Let us begin with an aspartate. It sits on a strand of our target, the bacterial citrate lyase acyl carrier protein, and it offers a partner both a charged side chain and backbone groups for hydrogen bonding. Facing it is a nanobody, whose residues we will watch being replaced. Every structure and every outcome described here comes from computation, and none has been measured.

Here is the target: MEIKQHALAGTLESSDVQIMIAPANNGISIDLISDVKKQFGKQIEATVRQVLAAYAIENADVQVIDKGALDLVIKARAIAVVERAIEAKDLNWEVL

And here is the starting nanobody: EVQLVESGGGLVKPGGSLRLSCAASGFTNPYGLMAWFRQAPGKEREFVSKIGYSGIANYADSVKGRFTISRDNAKNSLYLQMNSLRAEDTAVYYCARSELFWDLDNAIWGQGTLVTVSS

In silico complex, binder last:
Amino acid sequence: MEIKQHALAGTLESSDVQIMIAPANNGISIDLISDVKKQFGKQIEATVRQVLAAYAIENADVQVIDKGALDLVIKARAIAVVERAIEAKDLNWEVL
Amino acid sequence: EVQLVESGGGLVKPGGSLRLSCAASGFTNPYGLMAWFRQAPGKEREFVSKIGYSGIANYADSVKGRFTISRDNAKNSLYLQMNSLRAEDTAVYYCARSELFWDLDNAIWGQGTLVTVSS
């Protein structure tokens, strides 16, 4: 599947994570911001990459702003942002 | 008001070096993507390099190995170290910043700084 549009999921609130994704053509690039990056940065990136791999996404620019989210929250936000970004749906039928 | 101000352009001989700077002010989102573009006379503006908040960077093939992008998040500043300059690097260089997404199509632009590479 391909990233077709910019998308955002999550918030900058305590214990949450904000994940932004955009179309790309040069592999997967993750700009990670986290106060615990030195301790958990590789784990956070691995969780995001696992979600991208589950959707067979080979190209994406991703920004992850972690405010102390548990791994389960990171995974949930990554799934949400990818689902939004792969949809090129006609908005008319969704309004119904 | 948001602003981007480039500096450091000038005249340099082929093989020389130059360092460009860009000062950002008035932005409320500190995590924005920053980039350099350039426009040679009679040509379309082209991508040079981009850098995320964490320092992850990408380069156009034409500048890989010669140019180095960096940013100082505390000073809201962007830099381009240009080495081994060639005549085809002659252009106006523009600083750009995207506020919300990795989407440079909606970036804020500086006024540009001229780089001339000539004997």

Numbering is sequential along each chain, with no antibody scheme. I will always flag target residues, so the rest belong to the binder.

Our aspartate is target D31. In CDR2, Y53 and S54 make backbone hydrogen bonds to it, I56 lies across target S29, I30 and D31, and K50 forms a salt bridge with target D61. In CDR1, Y31 rests against target I33 and I65. In CDR3, F101 and D103 meet target H6, while W102 covers target D31 and Q63. Each variant is built from, and compared with, the best design so far, which I call the incumbent.

We start with G52D in CDR2, and predicted binding is much weaker. The glycine only grazes target D31, and with aspartate there the binder cannot be placed reliably. A plausible reading is that we have crowded a tight spot and brought negative charges together.

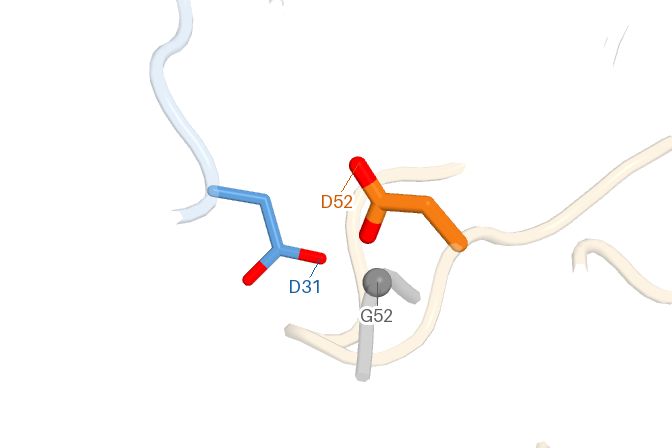
G52D is shown beside target D31, with the old residue in gray, the new side chain in orange and target residues in blue. Each close-up shows one of several predicted models, with close polar atoms joined by dashes; the description keeps to bonds found in a majority of the models.

S54I is strongly disfavored by the calculation. Serine hydrogen-bonds to target D31 through its side chain as well as its backbone, whereas the isoleucine variant has no dependable pose. Isoleucine is bulkier and has no hydroxyl to offer the carboxylate, and either difference could matter.

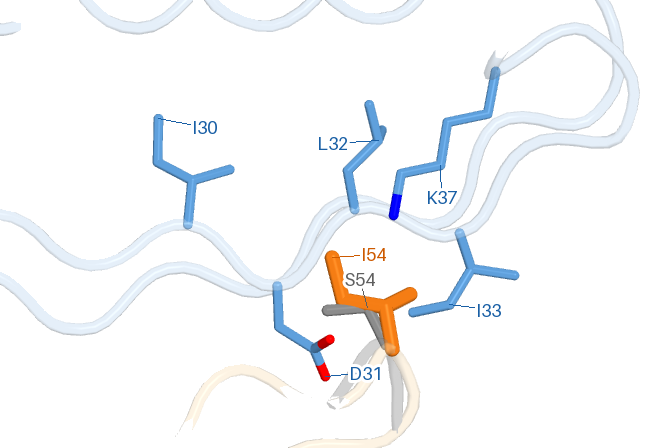
S54I is laid onto the earlier design's pose, with target I30, D31, L32, I33 and K37.

With Y31T+Y53H+N58T, computed binding goes down sharply. Yet T31 keeps the tyrosine's contacts with target I33, I65 and Q63, and H53 keeps those with target D31 and I33. Position 58 loses only a glancing touch on target S29. The contacts explain little, though smaller side chains may bury less of the target's isoleucines.

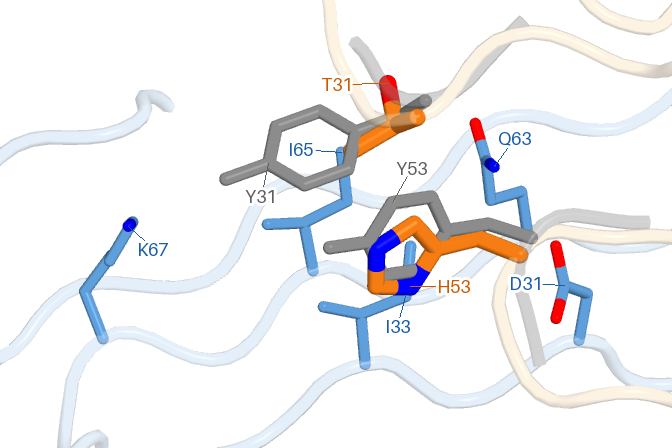
Y31T and Y53H appear with target D31, I33, Q63, I65 and K67.

Over in CDR3, F101T leaves predicted binding essentially unchanged, and the incumbent stays. Threonine lies against target H6 as phenylalanine does, so this contact apparently does not require a ring.

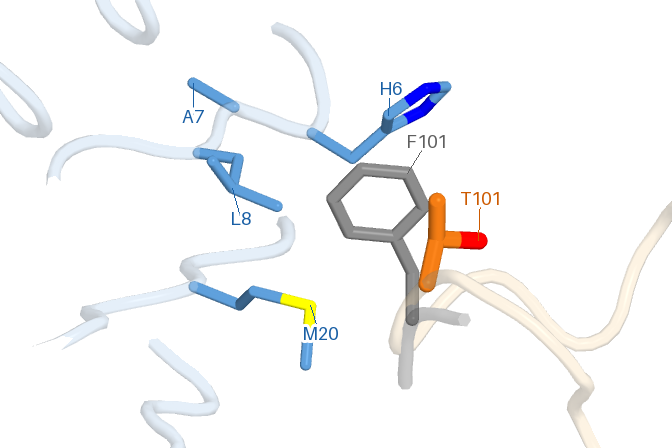
F101T is drawn with target H6, A7, L8 and M20.

I56R is predicted to destabilize the complex severely. Isoleucine fits along target S29, I30 and D31, but with arginine no trustworthy arrangement emerges. A nearby acid is evidently no guarantee that a long, positive side chain will find room.

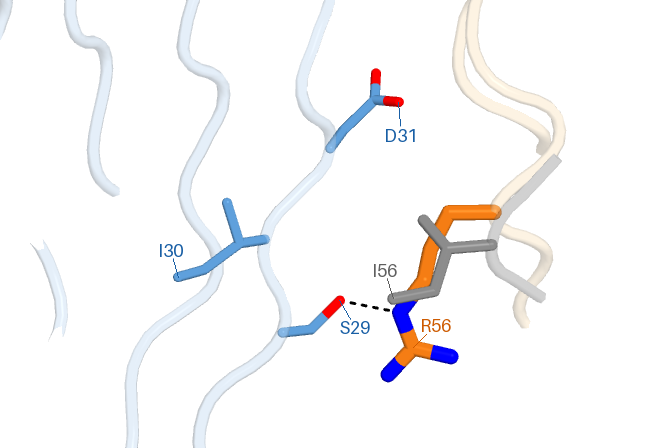
I56R is seen next to target S29, I30 and D31.

Now take Y31E+L100M+D103H, where the modelled interface deteriorates badly. In the incumbent, Y31 covers target I33 and I65, L100 brushes target M20, and D103 meets target H6. The variant's placement is too uncertain to read contacts from. A charge against the isoleucines is a likely cost, but we cannot separate the replacements.

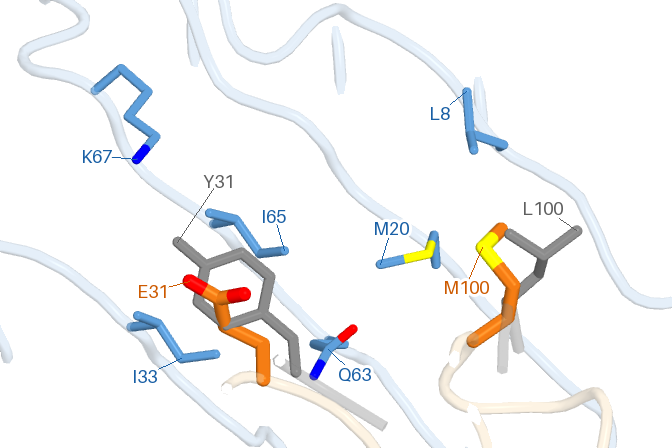
Y31E and L100M are shown among target L8, M20, I33, Q63, I65 and K67.

With G52A, predicted binding is weaker. The added methyl group presses on target D31, which glycine hardly reaches. So more contact need not help, and I infer that this space is best left open for the aspartate.

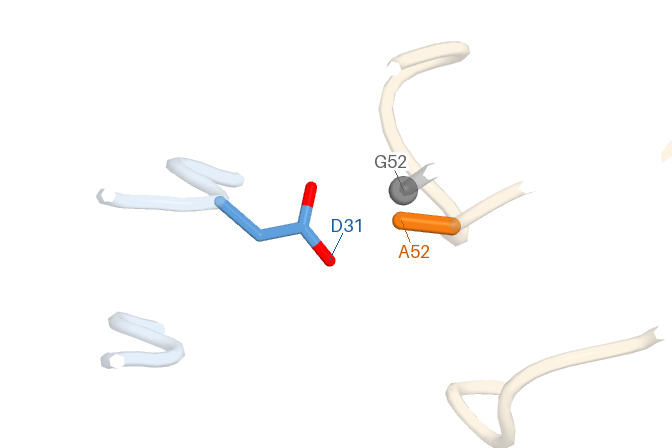
G52A is pictured with target D31.

G52R+I56T+D103S is disfavored by the calculation. R52 forms salt bridges with target D31 and D61, and T56 trades isoleucine's packing for a hydrogen bond to target D31, while S103 loses hold of target H6. The binder also shifts, giving up the K50 bridge to target D61, the Y53 backbone bond to target D31 and the Y31 contact with target I33. The new charge pairs seem not to repay those losses.

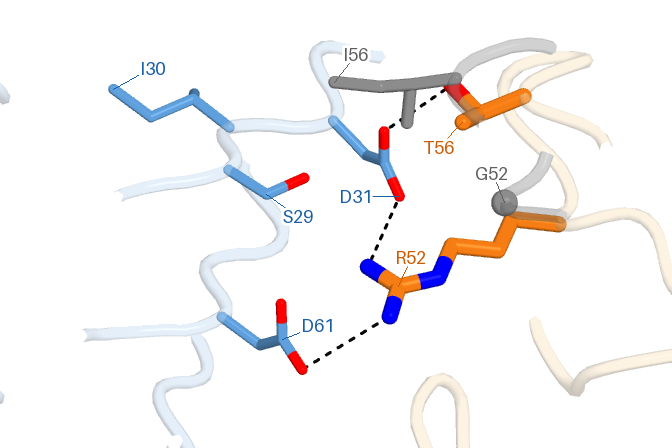
I56T and G52R appear alongside target S29, I30, D31 and D61.

For I56T+L100I+W102Y, computed binding goes up, and all three replacements enter the incumbent. T56 stays against target I30 and adds a hydrogen bond to its backbone, which an isoleucine side chain cannot make. I100, like leucine, merely skims target M20. Where tryptophan covers target D31 and Q63, Y102 settles among target M20, D61, V62 and Q63, and neighboring D103 gains a hydrogen bond to target H6. Positions 56 and 102 look the likelier contributors, though neither is isolated.

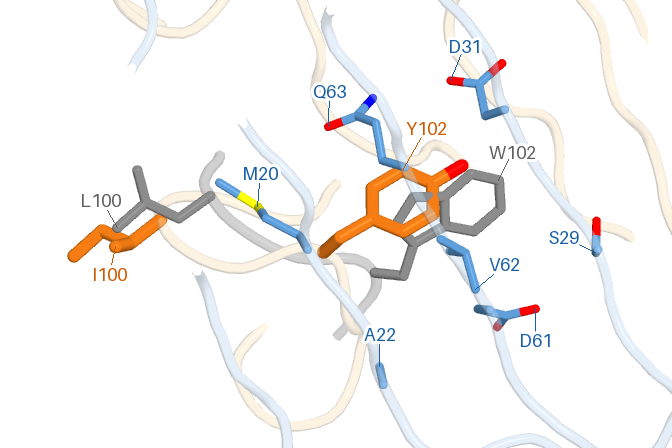
W102Y and L100I are shown with target residues including M20, D31, D61, V62 and Q63.

G52H+F101H+Y102H makes predicted binding far weaker. The incumbent has F101 against target H6 and L8, and Y102 in the seat just described, while the variant finds no reliable position. Filling position 52 may again be costly, as may putting smaller, more polar rings in CDR3.

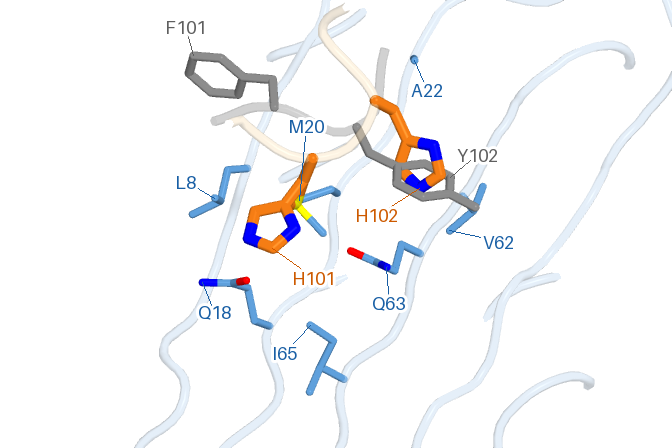
Y102H and F101H are drawn near target L8, Q18, M20, A22, V62, Q63 and I65.

Under T56I+N58S+Y102W, the modelled interface deteriorates greatly. I56 loses the bond to the backbone of target I30, and S58 loses the hydrogen bond that N58 now makes to target S29. W102 keeps target M20 but turns toward target H6 and A7, away from target D61, V62 and Q63. This supports the threonine and tyrosine pairing, with N58S as a complication.

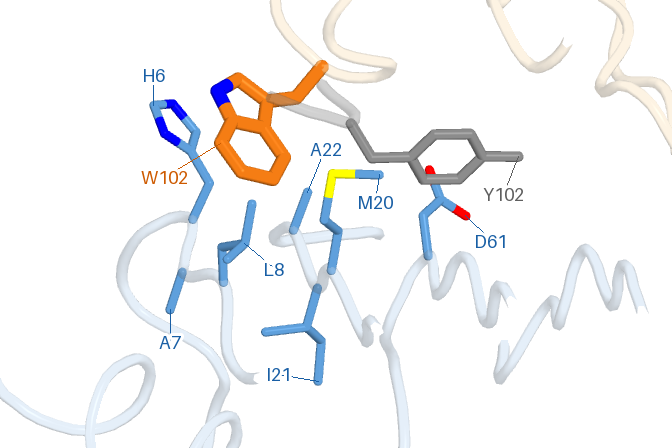
Y102W is viewed with target H6, A7, L8, M20, I21, A22 and D61.

The calculation heavily disfavors Y102E. Glutamate makes a backbone hydrogen bond to target H6 and touches target A22 and D61, but it abandons most of the ring's contacts and brings its negative charge close to that of target D61. F101 and D103 also lose interactions with target H6. Repulsion and lost packing probably outweigh the bonds gained elsewhere.

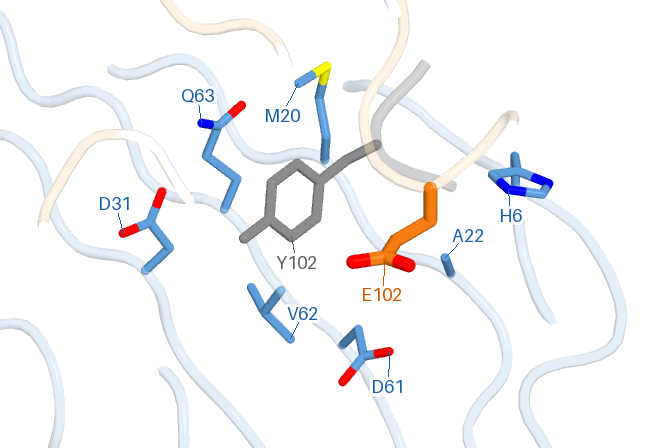
Y102E is shown amid target H6, M20, A22, D31, D61, V62 and Q63.

With G52R+T56V+Y102F, computed binding goes down steeply. R52 pairs with target D61, but K50 loses that partner, and as the binder moves, Y31 and Y53 lose their backbone bonds to the target. V56 cannot keep threonine's hydrogen bond, and F102 relocates to target H6 and A22. Both variants with arginine at 52 shift the pose, so we cannot simply blame the missing hydroxyls.

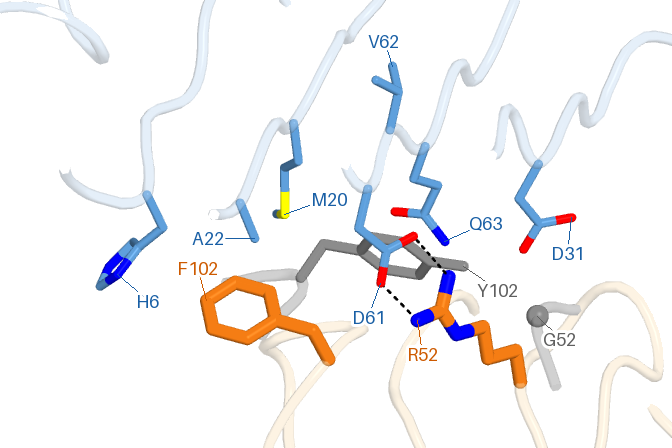
Y102F and G52R appear with target residues including H6, A22, D31 and D61.

Y53R is predicted to stabilize the complex, and it joins the incumbent. Arginine keeps tyrosine's backbone bond to target D31 and its contact with target I33. The gains lie elsewhere, as Y31 now hydrogen-bonds to target K67 and T56 to target D31. A positive charge near the aspartate may help, but the contacts at 53 do not themselves explain the result.

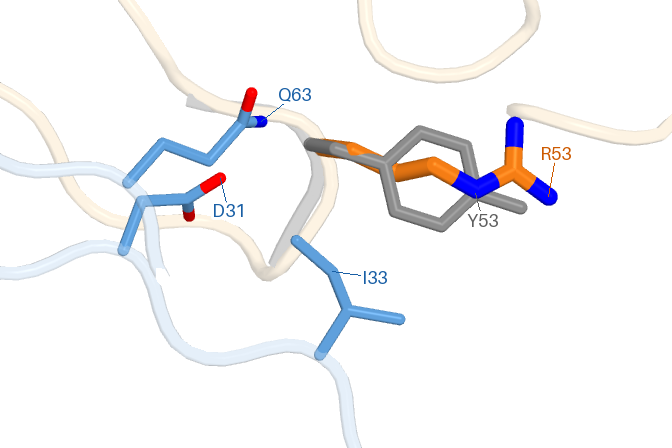
Y53R is pictured beside target D31, I33 and Q63.

With G55R, predicted binding is weaker. Arginine, like glycine, scarcely reaches target D31. Although K50 picks up contacts with target N26 and D61, the newly gained bonds from Y31 and T56 disappear. The effect looks indirect, perhaps because glycine permits a loop shape that arginine strains.

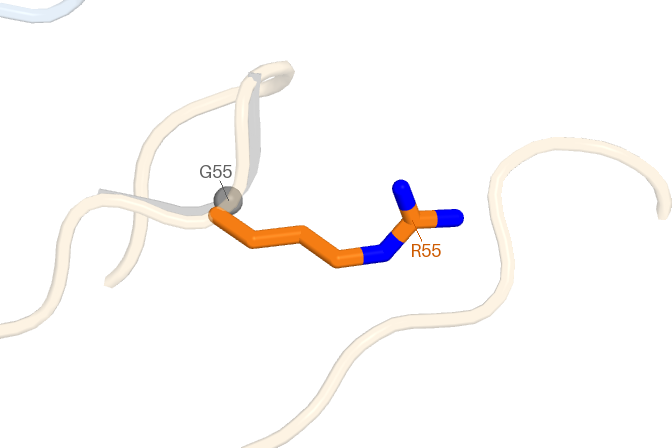
G55R is shown alone, with no target residue near enough to draw.

T56R+Y102N+D103F is predicted to destabilize the complex greatly. It replaces the threonine bonded to target I30 and D31, the broadly engaged tyrosine, and the aspartate bonded to target H6. No credible pose results. Arginine at 56 has already fared poorly alone, though any of these could contribute.

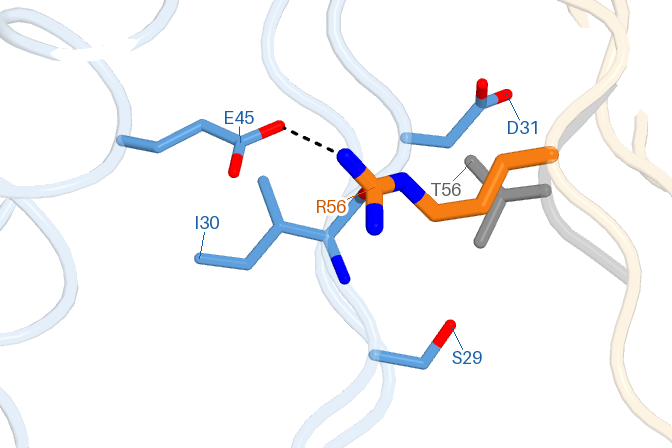
T56R is drawn with target S29, I30, D31 and E45.

R53Y+N58S+F101W is favored by the calculation and becomes the incumbent. Position 53 returns to tyrosine with the same contacts, and S58 gives up the bond to target S29. W101 keeps phenylalanine's contacts with target H6 and L8 and extends over target A7. The larger ring is the natural explanation, particularly since arginine was preferred at 53 earlier, but it is not tested alone.

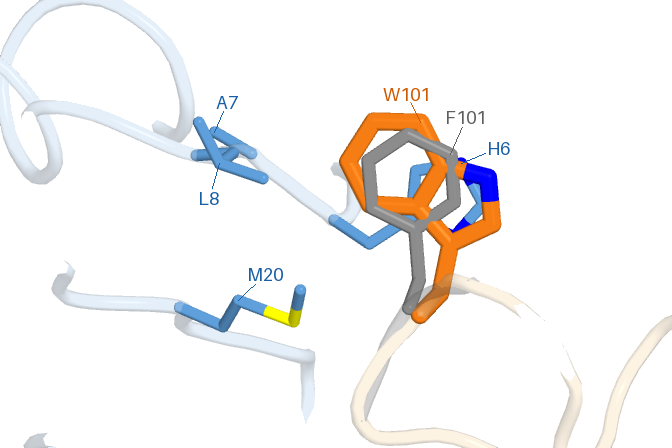
F101W is seen with target H6, A7, L8 and M20.

Y102S sends computed binding far down. Serine hydrogen-bonds to target D61 and, through its backbone, to target H6, but tyrosine's broad packing is gone. W101 leaves target H6 and A7 for target M20, D31 and D61, as if filling the vacancy. Polar bonds appear to be a poor substitute for the ring.

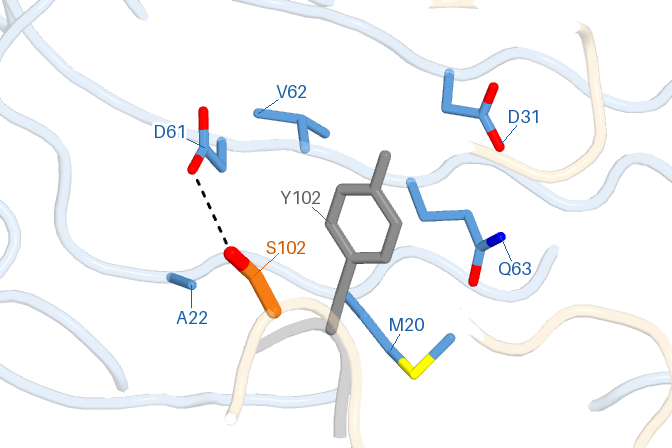
Y102S appears among target M20, A22, D31, D61, V62 and Q63.

With T56K+W101T+D103N, the modelled interface deteriorates sharply. K56 retains the bond to the backbone of target I30, but loses target D31 and brings positive charge near target R49. T101 reaches only target H6, and N103 stays against target A22 without bonding to target H6. Repulsion, reduced coverage and lost bonds may all play a part.

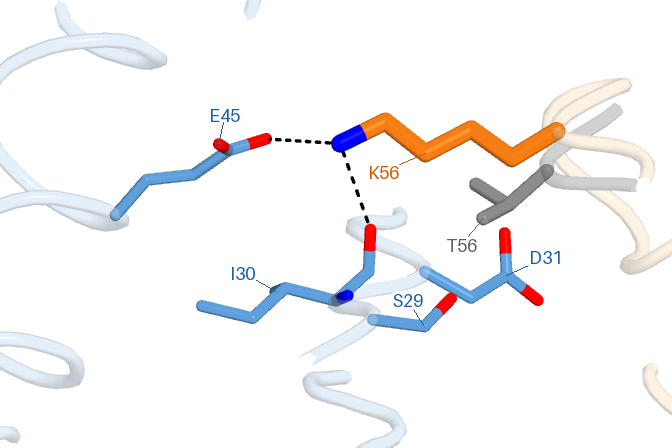
T56K is shown near target S29, I30, D31 and E45.

The best design overall is therefore the one produced by R53Y+N58S+F101W. Relative to the start it carries I56T+N58S+L100I+F101W+W102Y, its predicted binding is much stronger, and its interface is modelled with confidence.

Here is its sequence: EVQLVESGGGLVKPGGSLRLSCAASGFTNPYGLMAWFRQAPGKEREFVSKIGYSGTASYADSVKGRFTISRDNAKNSLYLQMNSLRAEDTAVYYCARSEIWYDLDNAIWGQGTLVTVSS

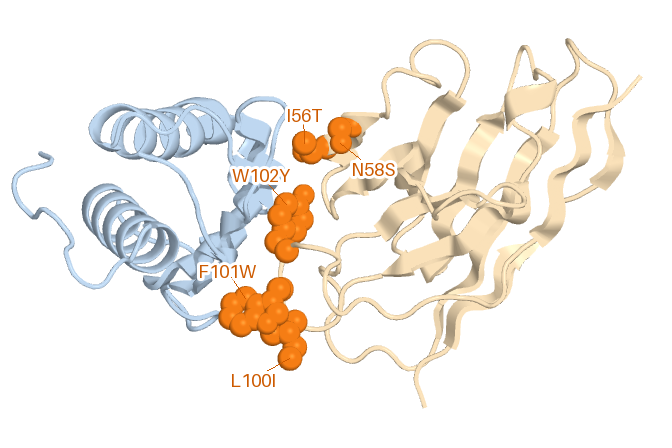
The whole final complex is shown with the target in pale blue, the binder in pale orange and the side chains that differ from the start as orange spheres.

So what does this target want? Around target D31, the predictions favor a compact CDR2 that supplies hydrogen bonds: glycine at 52 and 55, serine at 54, and threonine at 56, where it can bond to both the aspartate and the backbone of target I30. Position 53 accepts tyrosine or arginine against target I33, with arginine ahead in the direct comparison. Every favored design keeps K50 paired with target D61, and Y31 over target I33 and I65.

In CDR3, the predictions favor tyrosine at 102, spanning target M20, D31, D61, V62 and Q63. Position 101 is more tolerant, though tryptophan across target H6, A7 and L8 accompanies the best result, along with D103 bonded to target H6. They discourage added bulk at 52, isoleucine at 54, long positive side chains at 55 or 56, and small or acidic residues at 102. They also warn against a new salt bridge that comes at the cost of the backbone hydrogen bonds holding the binder against the target's strands.